# An antibody Fv against ThiS, mutation by mutation

A phenylalanine on a β-strand was the landmark of this site, which also took in a polar stretch of helix and a loop bearing a tryptophan and an isoleucine. The target was the sulfur carrier protein ThiS from *Buchnera aphidicola*, and the binder was an antibody Fv.

Target sequence: MIKIWVNDSQIKLNIPYSISNLIDTLKLDINGIAFAVNSTVISDSNWINNFLKDGDKIVVFHAINGG

Starting design: VH: QVQLQQWGAGLLKPSETLSLTCAVYGGSVSSGYLSWIRQPPGKGLEWIGEIYRSRITNYNPSLKSRVTISVDTSKNQFSLKLSSVTAADTAVYYCARWVYGLGPYDFDNWGQGTLVTVSS VL: DVVMTQSPLSLPVTPGEPASISCRSSQSLLNDVDLSLLDWYLQKPGQSPQLLIYLASYRASGVPDRFSGSGSGTDFTLKISRVEAEDVGVYYCMQTLHLPYTFGQGTKVEIK

The predicted pose of the binder on its target:
């Protein structure tokens, strides 16, 4: 059991997740979004290999309002 | 239940381009990893490449100069093109969709396989 | 490329008996959070491969609990606690940590 935070919401995970697994589970539109794990931005080339651990704080963000 | 159906020409001459299409039913090409794998007759499996969300592509370096994997989201399909084929490219080709972390278990979906024979 | 070596390559079995397949990788499959990116597939006669085990030890959806995976880093084992007739086919391990992803040579399991 792993507990993570995505923005302000806690998510409980029964199995190990990578960032790409989380994207698919949350059904996110990846157009224009980025991820930070514990304040470190993770490039999209590392989404498949970057596995989340208990207590990780993920921030999902993107450019909005035209800039 | 997710199902993959694949099709394309099964007999090619050397130097032609292999072109296969895979349709996804009951799921989306916009989720999971979309990949192609091949198996020469009587031999083991070789990973060709993958594409994630039409954005991240990885190809086996042994094929990278000849291979393209693409996604058509409007048709819920993805495709393989392999240029300049030779007899060494004779194999059963599989499409696959790998979905990771959706609930308590992971799963995969594979197409039925397409034998592609390259004659001389 | 990471070389995946399976043993045995041929495994005749008696229904009801246990079976064990070994897979060794030429490089560690541990990632930064101590997960081993090693999967097991079964290809039954005339069928496409199907996932049995992922991340060395997690059973895929619908896979019977007589299948179990173990191991870490470079040495992995697939066990079948009691072999059934439908378990015949070729078993492959696959690593997904290092590009290109690579498969073992396969282990053919058949009823003797």
């Amino acid at each position: 059991m792993i507990k993570i935070w995505v923005n302000d919401s806690q998510i409980k995970l029964n199995i190990p997740y990578s960032i790409s697994n989380l994207i698919d589970t949350l059904k996110l539109d990846i157009n224009g979004i980025a991820f930070a794990v514990n304040s470190t931005v993770i490039s999209d080339s590392n989404w498949i290999n970057n596995f989340l651990k208990d207590g990780d704080k993920i921030v999902v963000f993107h450019a909005i309002n035209g800039g | 239940q997710v199902q993959l159906q694949q099709w394309g020409a099964g007999l090619l001459k050397p130097s032609e381009t292999l072109s296969l299409t895979c349709a996804v039913y009951g799921g989306s090409v916009s989720s999971g990893y979309l990949s192609w794998i091949r198996q020469p007759p009587g031999k083991g499996l070789e990973w060709i490449g993958e594409i994630y969300r039409s954005r991240i592509t990885n190809y086996n370096p042994s094929l990278k100069s000849r291979v393209t994997i693409s996604v058509d989201t409007s048709k819920n399909q993805f495709s393989l093109k392999l240029s300049s084929v030779t007899a060494a490219d004779t194999a059963v080709y599989y499409c696959a969709r790998w979905v990771y972390g959706l609930g308590p278990y992971d799963f995969d979906n594979w197409g039925q396989g397409t034998l592609v024979t390259v004659s001389s | 490329d990471v070389v995946m070596t399976q043993s045995p390559l041929s495994l005749p079995v008696t229904p009801g008996e246990p079976a064990s397949i070994s897979c060794r990788s030429s490089q560690s499959l541990l990632n930064d959070v101590d997960l081993s990116l090693l999967d097991w597939y079964l290809q039954k006669p005339g069928q496409s491969p199907q996932l049995l085990i992922y991340l060395a030890s997690y059973r895929a959806s619908g896979v019977p609990d007589r299948f179990s995976g173990s191991g870490s880093g470079t040495d992995f084992t697939l066990k079948i606690s009691r072999v059934e007739a439908e378990d015949v086919g070729v078993y492959y391990c696959m690593q997904t940590l290092h590009l290109p992803y690579t498969f073992g040579q396969g282990t053919k399991v058949e009823i003797k």

All structures and changes in binding were computed, and none was confirmed by measurement. Numbering runs sequentially along each chain rather than following an antibody scheme.

At the start, the light chain surrounded that phenylalanine, target Phe51, and its neighbour in space Pro16. The heavy chain engaged the target's helix at Ser20, Asn21 and Asp24 and reached across to Trp47 and Ile48. Each trial was compared with the parent, meaning the best design up to that point.

## Trial 1: heavy-chain Trp34 and Leu101

Tryptophan in place of heavy-chain Leu34, with leucine in place of heavy-chain Gly101, was predicted to be unfavorable for binding. Leu34 in CDR-H1 had made no steady contact, while Gly101 in CDR-H3 had formed a backbone hydrogen bond to target Tyr17. The variant could not be placed reliably on the target, and either added bulk might have been responsible. The parent stayed.

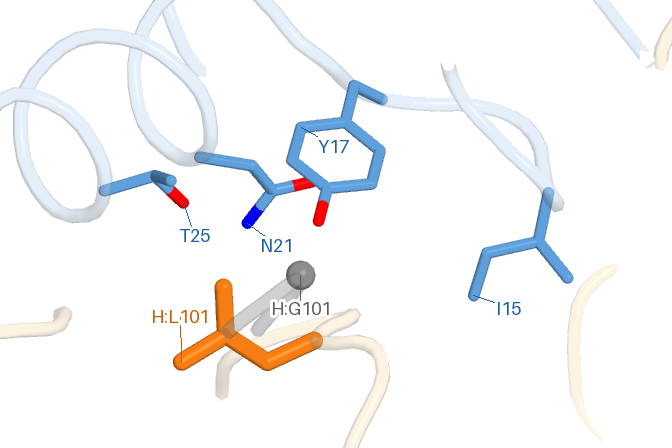
Leucine in place of heavy-chain Gly101 near target Tyr17, Asn21 and Thr25, with the old side chain gray, the new one orange and target residues blue. These views use one predicted model apiece and draw its polar contacts as dashes; the text follows the consensus of the predictions, so the two can differ.

## Trial 2: heavy-chain Tyr53

With tyrosine in place of heavy-chain Arg53, predicted binding weakened. This CDR-H2 arginine had formed a salt bridge with target Asp24, hydrogen-bonded to the Leu28 backbone and rested against Ile30. The variant had no dependable pose, plausibly because a neutral, rigid ring could supply neither the charge nor the reach. Arginine was kept.

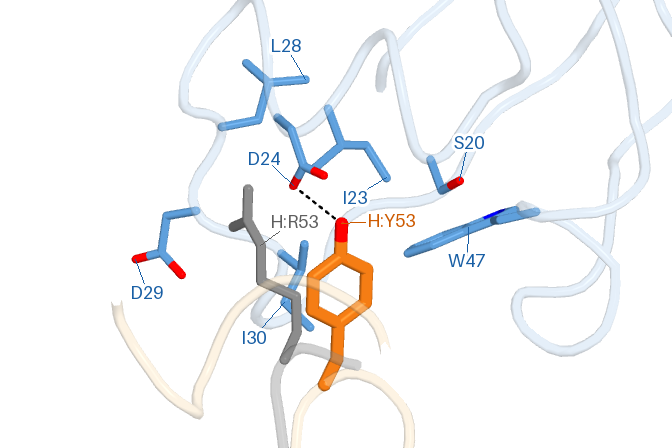
Tyrosine in place of heavy-chain Arg53, with target Asp24, Leu28 and Ile30.

## Trial 3: heavy-chain Ser101

Serine in place of heavy-chain Gly101 decreased the predicted affinity. Glycine's backbone bond to target Tyr17 gave way to an uncertain pose, this time with no second mutation to blame. Since serine and leucine both appeared in poorer variants, the loop may have needed glycine's backbone freedom or lacked room for a side chain. Glycine remained.

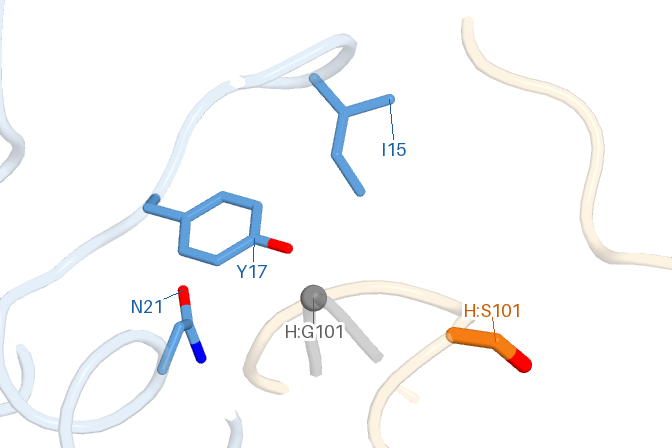
Serine in place of heavy-chain Gly101, laid onto the parent's pose beside target Ile15, Tyr17 and Asn21.

## Trial 4: heavy-chain Gly55

Glycine in place of heavy-chain Arg55 loosened the modelled hold on the target. From CDR-H2, the arginine had paired with target Asp44, bonded to the Ile30 backbone and lain against Ile30 and Trp47. No convincing pose emerged without it. Glycine removed the whole side chain and probably made the loop floppier, so charge need not have been the cause. The mutation was dropped.

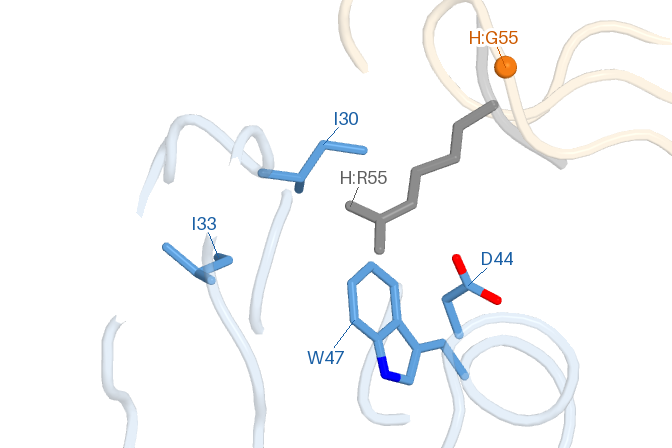
Glycine in place of heavy-chain Arg55, with target Ile30, Asp44 and Trp47.

## Trial 5: heavy-chain His100 and Gly102

Histidine in place of heavy-chain Tyr100, with glycine in place of heavy-chain Leu102, outperformed the parent in predicted binding. Histidine preserved the CDR-H3 backbone bond to target Asn21 but leaned on Ile48 instead of Asn21. Position 102 gave up its packing on target Thr25 and only grazed Ile15 and Asn21.

Light-chain Leu97 also gained a backbone bond to target Asn49, suggesting that a slimmer CDR-H3 let the Fv settle differently. Both mutations went forward, their contributions unseparated.

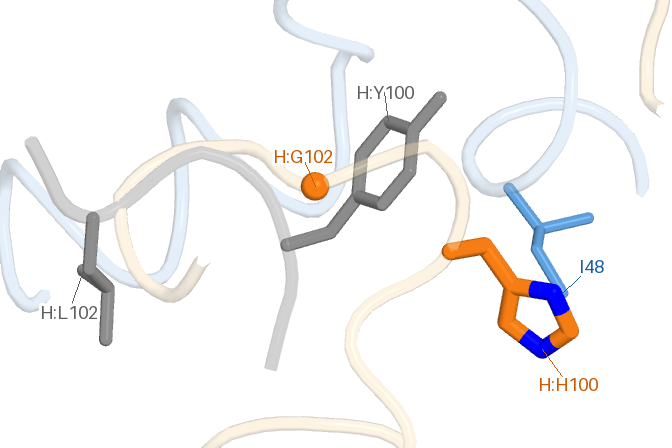
Histidine and glycine in place of heavy-chain Tyr100 and Leu102 near target Ile48, with the old binder laid onto the new pose.

## Trial 6: heavy-chain Trp33 and Asn100

The variant with tryptophan in place of heavy-chain Tyr33 and asparagine in place of heavy-chain His100 was predicted to bind about as tightly as the parent. In CDR-H1, tryptophan retained tyrosine's packing on target Ser20 and Ile48, adding a hydrogen bond to Ser20 and contact with Trp47. Asparagine lost histidine's backbone bond to target Asn21 and its packing on Ile48. Gain and loss may have cancelled, and neither mutation was adopted.

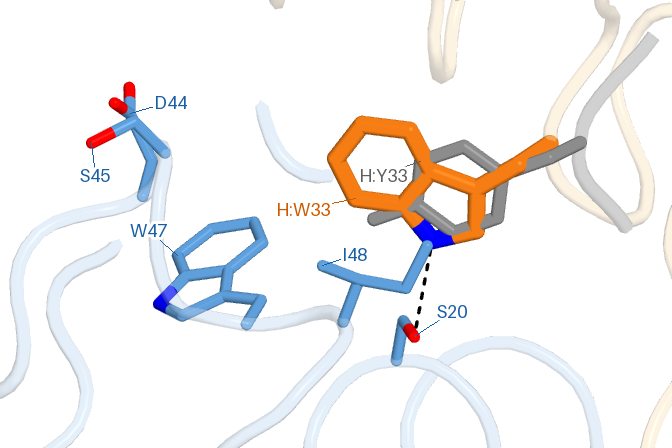
Tryptophan in place of heavy-chain Tyr33, with target Ser20, Trp47 and Ile48.

## Trial 7: heavy-chain Trp33, light-chain Arg32 and Trp55

Tryptophan in place of heavy-chain Tyr33, arginine in place of light-chain Asp32 and tryptophan in place of light-chain Leu55 were together computed to favor binding. Trp33 again bonded to target Ser20. In CDR-L1, where aspartate had made no steady contact, arginine formed a salt bridge with target Asp56, bonded to the Phe51 backbone and lay along Lys53 despite their like charges. Trp55 in CDR-L2 covered target Pro16 and Phe51, as leucine had.

Elsewhere, heavy-chain Asn58 gained a bond to the target Ser45 backbone, heavy-chain Arg55 lost its salt bridge, and light-chain Tyr58 left target Pro16. No single mutation could be credited, and all three entered the parent.

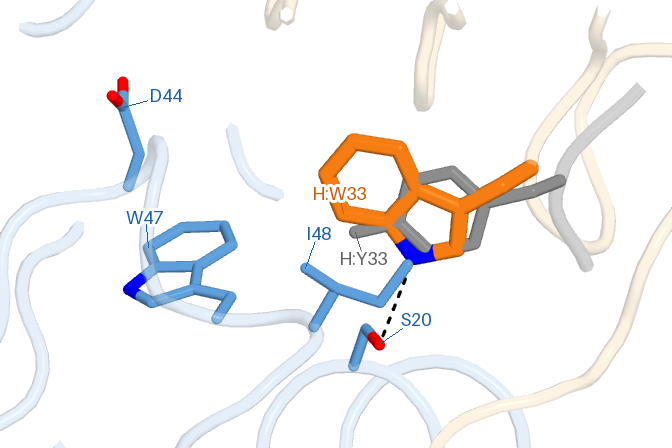
Tryptophan in place of heavy-chain Tyr33, with target Ser20, Asp44, Trp47 and Ile48.

## Trial 8: light-chain Ala33

Alanine in place of light-chain Val33 improved predicted binding. Valine had touched target Phe51 and Lys53, whereas alanine touched only Phe51. Fewer contacts would not in themselves explain a gain, but removing the branched side chain may have eased crowding beside light-chain Arg32. Alanine was carried forward.

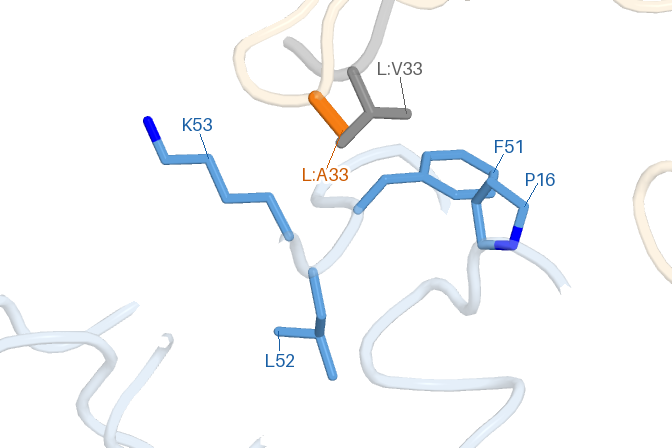
Alanine in place of light-chain Val33, with target Phe51 and Lys53.

## Trial 9: light-chain Phe97

Phenylalanine in place of light-chain Leu97 left the predicted affinity essentially unaltered. The CDR-L3 backbone bond to target Asn49 persisted, and the ring added packing against that residue. A polar amide probably offered little reward for extra hydrophobic surface. Leucine stayed.

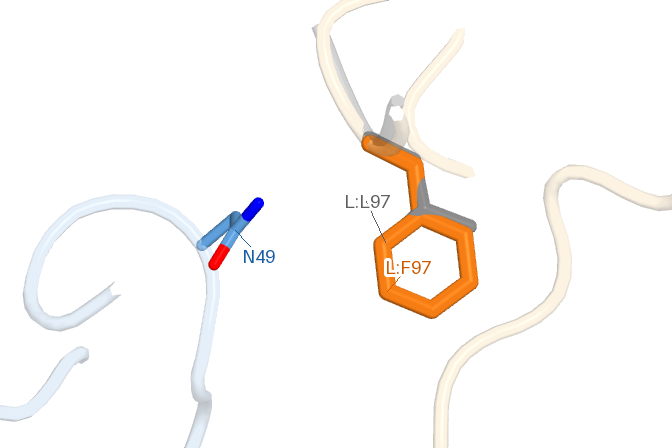
Phenylalanine in place of light-chain Leu97, beside target Asn49.

## Trial 10: heavy-chain Ala56 and light-chain Ile96

With alanine in place of heavy-chain Ile56 and isoleucine in place of light-chain Thr96, the modelled hold was neither firmer nor looser. In CDR-H2, alanine kept contact with target Asp44 but lost Trp47. In CDR-L3, a glancing contact with target Asn49 became a backbone hydrogen bond. These shifts, with small adjustments around heavy-chain Tyr52 and Arg55, may have balanced out. The parent was unchanged.

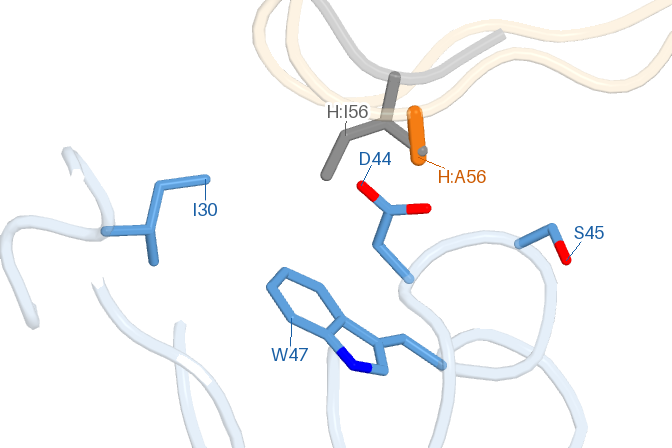
Alanine in place of heavy-chain Ile56, with target Asp44 and Trp47.

## Trial 11: heavy-chain Tyr33 and light-chain Asp32

Tyrosine in place of heavy-chain Trp33, with aspartate in place of light-chain Arg32, fell far short of the parent in predicted binding. Both restored starting residues. Tyrosine bonded to the target Ile48 backbone but lost the Ser20 bond and Trp47 packing. Aspartate only brushed target Phe51 and Lys53, forfeiting the backbone bond and the Asp56 salt bridge. Heavy-chain Asn58 also let go of target Ser45. Tryptophan and arginine were retained, evidently valuable as a pair, though their shares remained unknown.

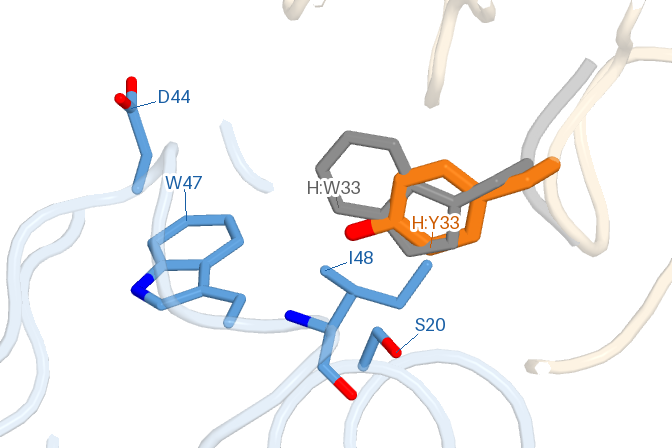
Tyrosine in place of heavy-chain Trp33, with target Ser20, Trp47 and Ile48.

## Trial 12: heavy-chain Leu56, light-chain Phe99 and Asn101

The variant with leucine in place of heavy-chain Ile56, phenylalanine in place of light-chain Leu99 and asparagine in place of light-chain Tyr101 was predicted to bind less tightly. Leucine added target Ile30 to the existing Asp44 and Trp47 contacts. The two CDR-L3 positions lost faint contacts with target Ser45 and Ile48, respectively. Such small differences did not readily explain the decline, and the set was discarded.

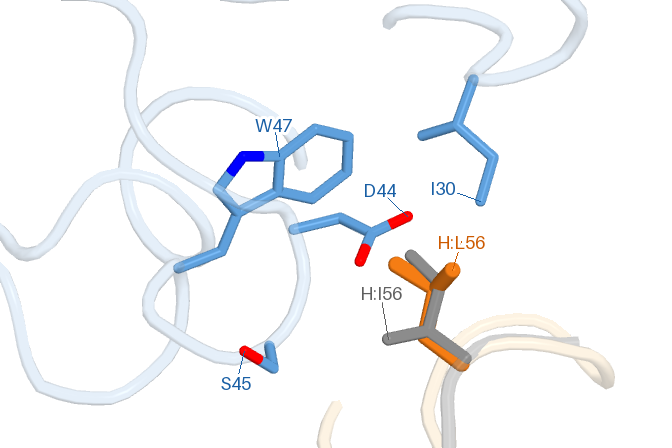
Leucine in place of heavy-chain Ile56, with target Ile30, Asp44 and Trp47.

## Trial 13: heavy-chain Val33 and Met53, light-chain Leu31

Valine in place of heavy-chain Trp33, methionine in place of heavy-chain Arg53 and leucine in place of light-chain Asn31 were computed to be strongly unfavorable for binding. No reliable pose was found. The side chains that had engaged target Ser20, Trp47 and Ile48 and paired with Asp24 disappeared together, a likelier cause than replacing Asn31, which had only skimmed target Asn49 and Phe51 from CDR-L1. None was kept.

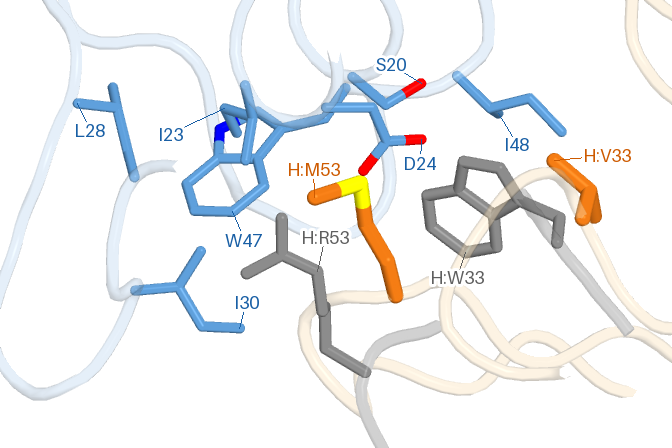
Methionine and valine in place of heavy-chain Arg53 and Trp33, laid onto the parent's pose near target Ser20, Asp24, Trp47 and Ile48.

## Trial 14: heavy-chain Ser32 and light-chain Tyr33

With serine in place of heavy-chain Gly32 and tyrosine in place of light-chain Ala33, predicted binding weakened greatly. The CDR-H1 backbone bond to target Asp24 vanished, and tyrosine lay against target Lys53 rather than Phe51. This fitted the earlier preference for alanine over valine, although serine could equally have done the damage. The parent stood.

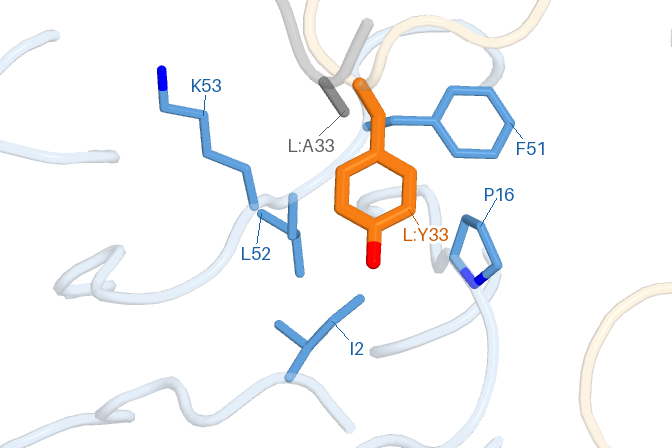
Tyrosine in place of light-chain Ala33, with target Pro16, Phe51 and Lys53.

## Trial 15: light-chain Thr35

Threonine in place of light-chain Leu35 lowered the predicted affinity. This CDR-L1 leucine had spanned target Pro16 and Phe51, but threonine scarcely reached Pro16. Light-chain Asn31 and Arg32 picked up contact with Phe51 as Ala33 lost it. A shorter, more polar side chain apparently covered the two rings poorly, so leucine remained.

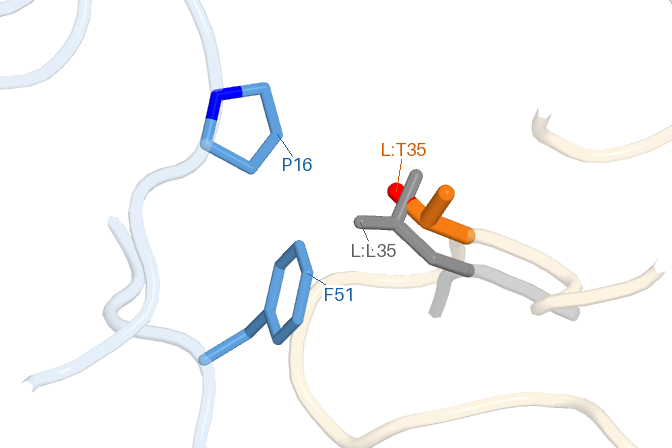
Threonine in place of light-chain Leu35, with target Pro16 and Phe51.

## Trial 16: heavy-chain Lys104 and light-chain Asn35

Lysine in place of heavy-chain Pro104, with asparagine in place of light-chain Leu35, made the modelled hold far looser. Lysine lost proline's packing on target Tyr17 and may have freed CDR-H3 to move. Asparagine, like threonine, left target Phe51 and only grazed Pro16, again suggesting a need for a nonpolar side chain there. Both were rejected.

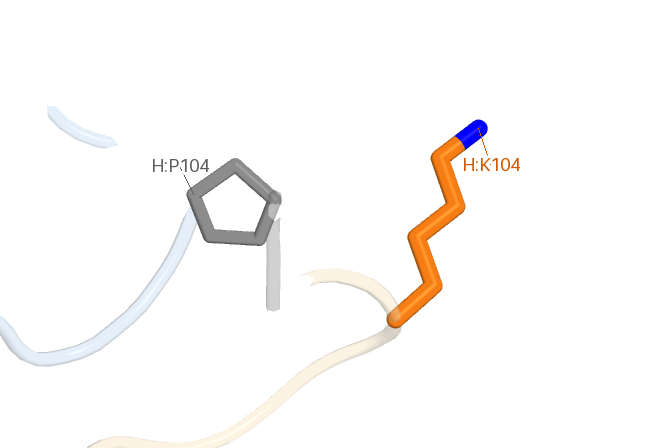
Lysine in place of heavy-chain Pro104, with the old binder laid onto the new pose and no target residue close enough to draw.

## Trial 17: light-chain Pro58 and Phe99

Proline in place of light-chain Tyr58, with phenylalanine in place of light-chain Leu99, surpassed the parent in predicted binding. Position 58 in CDR-L2 had no steady contact before or after. Phenylalanine extended leucine's faint touch on target Ser45 to Asn46, Ile48 and Asn49, while heavy-chain Pro104 slipped off target Tyr17. The contacts did little to explain the gain, and Phe99 had also appeared in the poorer variant of trial 12. Both mutations were kept.

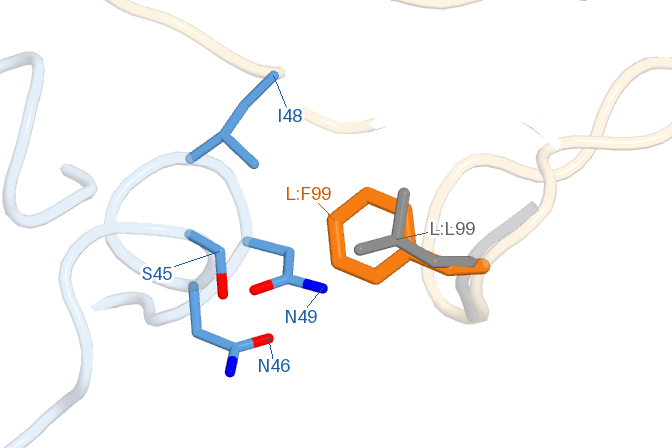
Phenylalanine in place of light-chain Leu99, with target Ser45, Asn46, Ile48 and Asn49.

## The resulting design

The variant from trial 17 was the best overall, with a confidently modelled interface and predicted binding far better than the start. It carried heavy-chain Trp33, His100 and Gly102, and light-chain Arg32, Ala33, Trp55, Pro58 and Phe99.

Final design: VH: QVQLQQWGAGLLKPSETLSLTCAVYGGSVSSGWLSWIRQPPGKGLEWIGEIYRSRITNYNPSLKSRVTISVDTSKNQFSLKLSSVTAADTAVYYCARWVHGGGPYDFDNWGQGTLVTVSS VL: DVVMTQSPLSLPVTPGEPASISCRSSQSLLNRADLSLLDWYLQKPGQSPQLLIYWASPRASGVPDRFSGSGSGTDFTLKISRVEAEDVGVYYCMQTLHFPYTFGQGTKVEIK

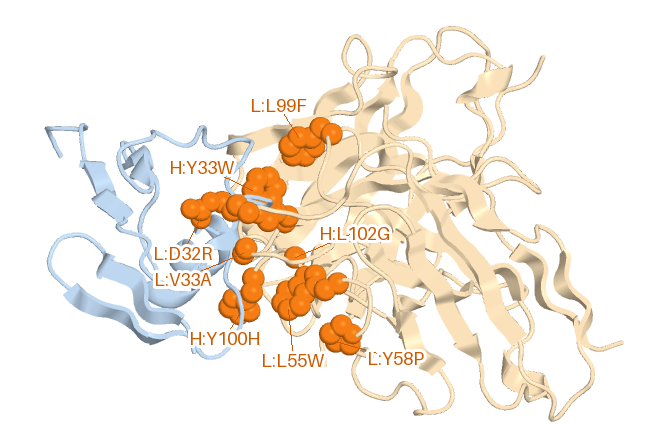
The whole final complex, with the target pale blue, the binder pale orange and side chains that differ from the start shown as orange spheres.

## What ThiS wants from a binder

At target Phe51 and Pro16, the predictions favored a nonpolar cover, supplied by light-chain Leu35, Leu37 and Trp55, with a small alanine at light-chain position 33. Beside it, light-chain Arg32 reached target Asp56 and the Phe51 backbone. Its best partner among those tried was heavy-chain Trp33, which bonded to target Ser20 and packed against Trp47 and Ile48.

At target Asp24, they favored a positive charge and hydrogen-bond donors, provided by heavy-chain Arg53, Tyr52 and the Gly32 backbone. Backbone bonds from heavy-chain His100 to target Asn21 and from light-chain Leu97 to target Asn49 rounded out the interface, along with heavy-chain Asn58 at target Ser45.

The predictions argued against short polar residues at light-chain position 35, neutral replacements for heavy-chain Arg53, glycine at heavy-chain position 55 and a side chain at heavy-chain position 101. Less certainly, they disfavored bulk at light-chain position 33 and replacement of heavy-chain Gly32 or Pro104.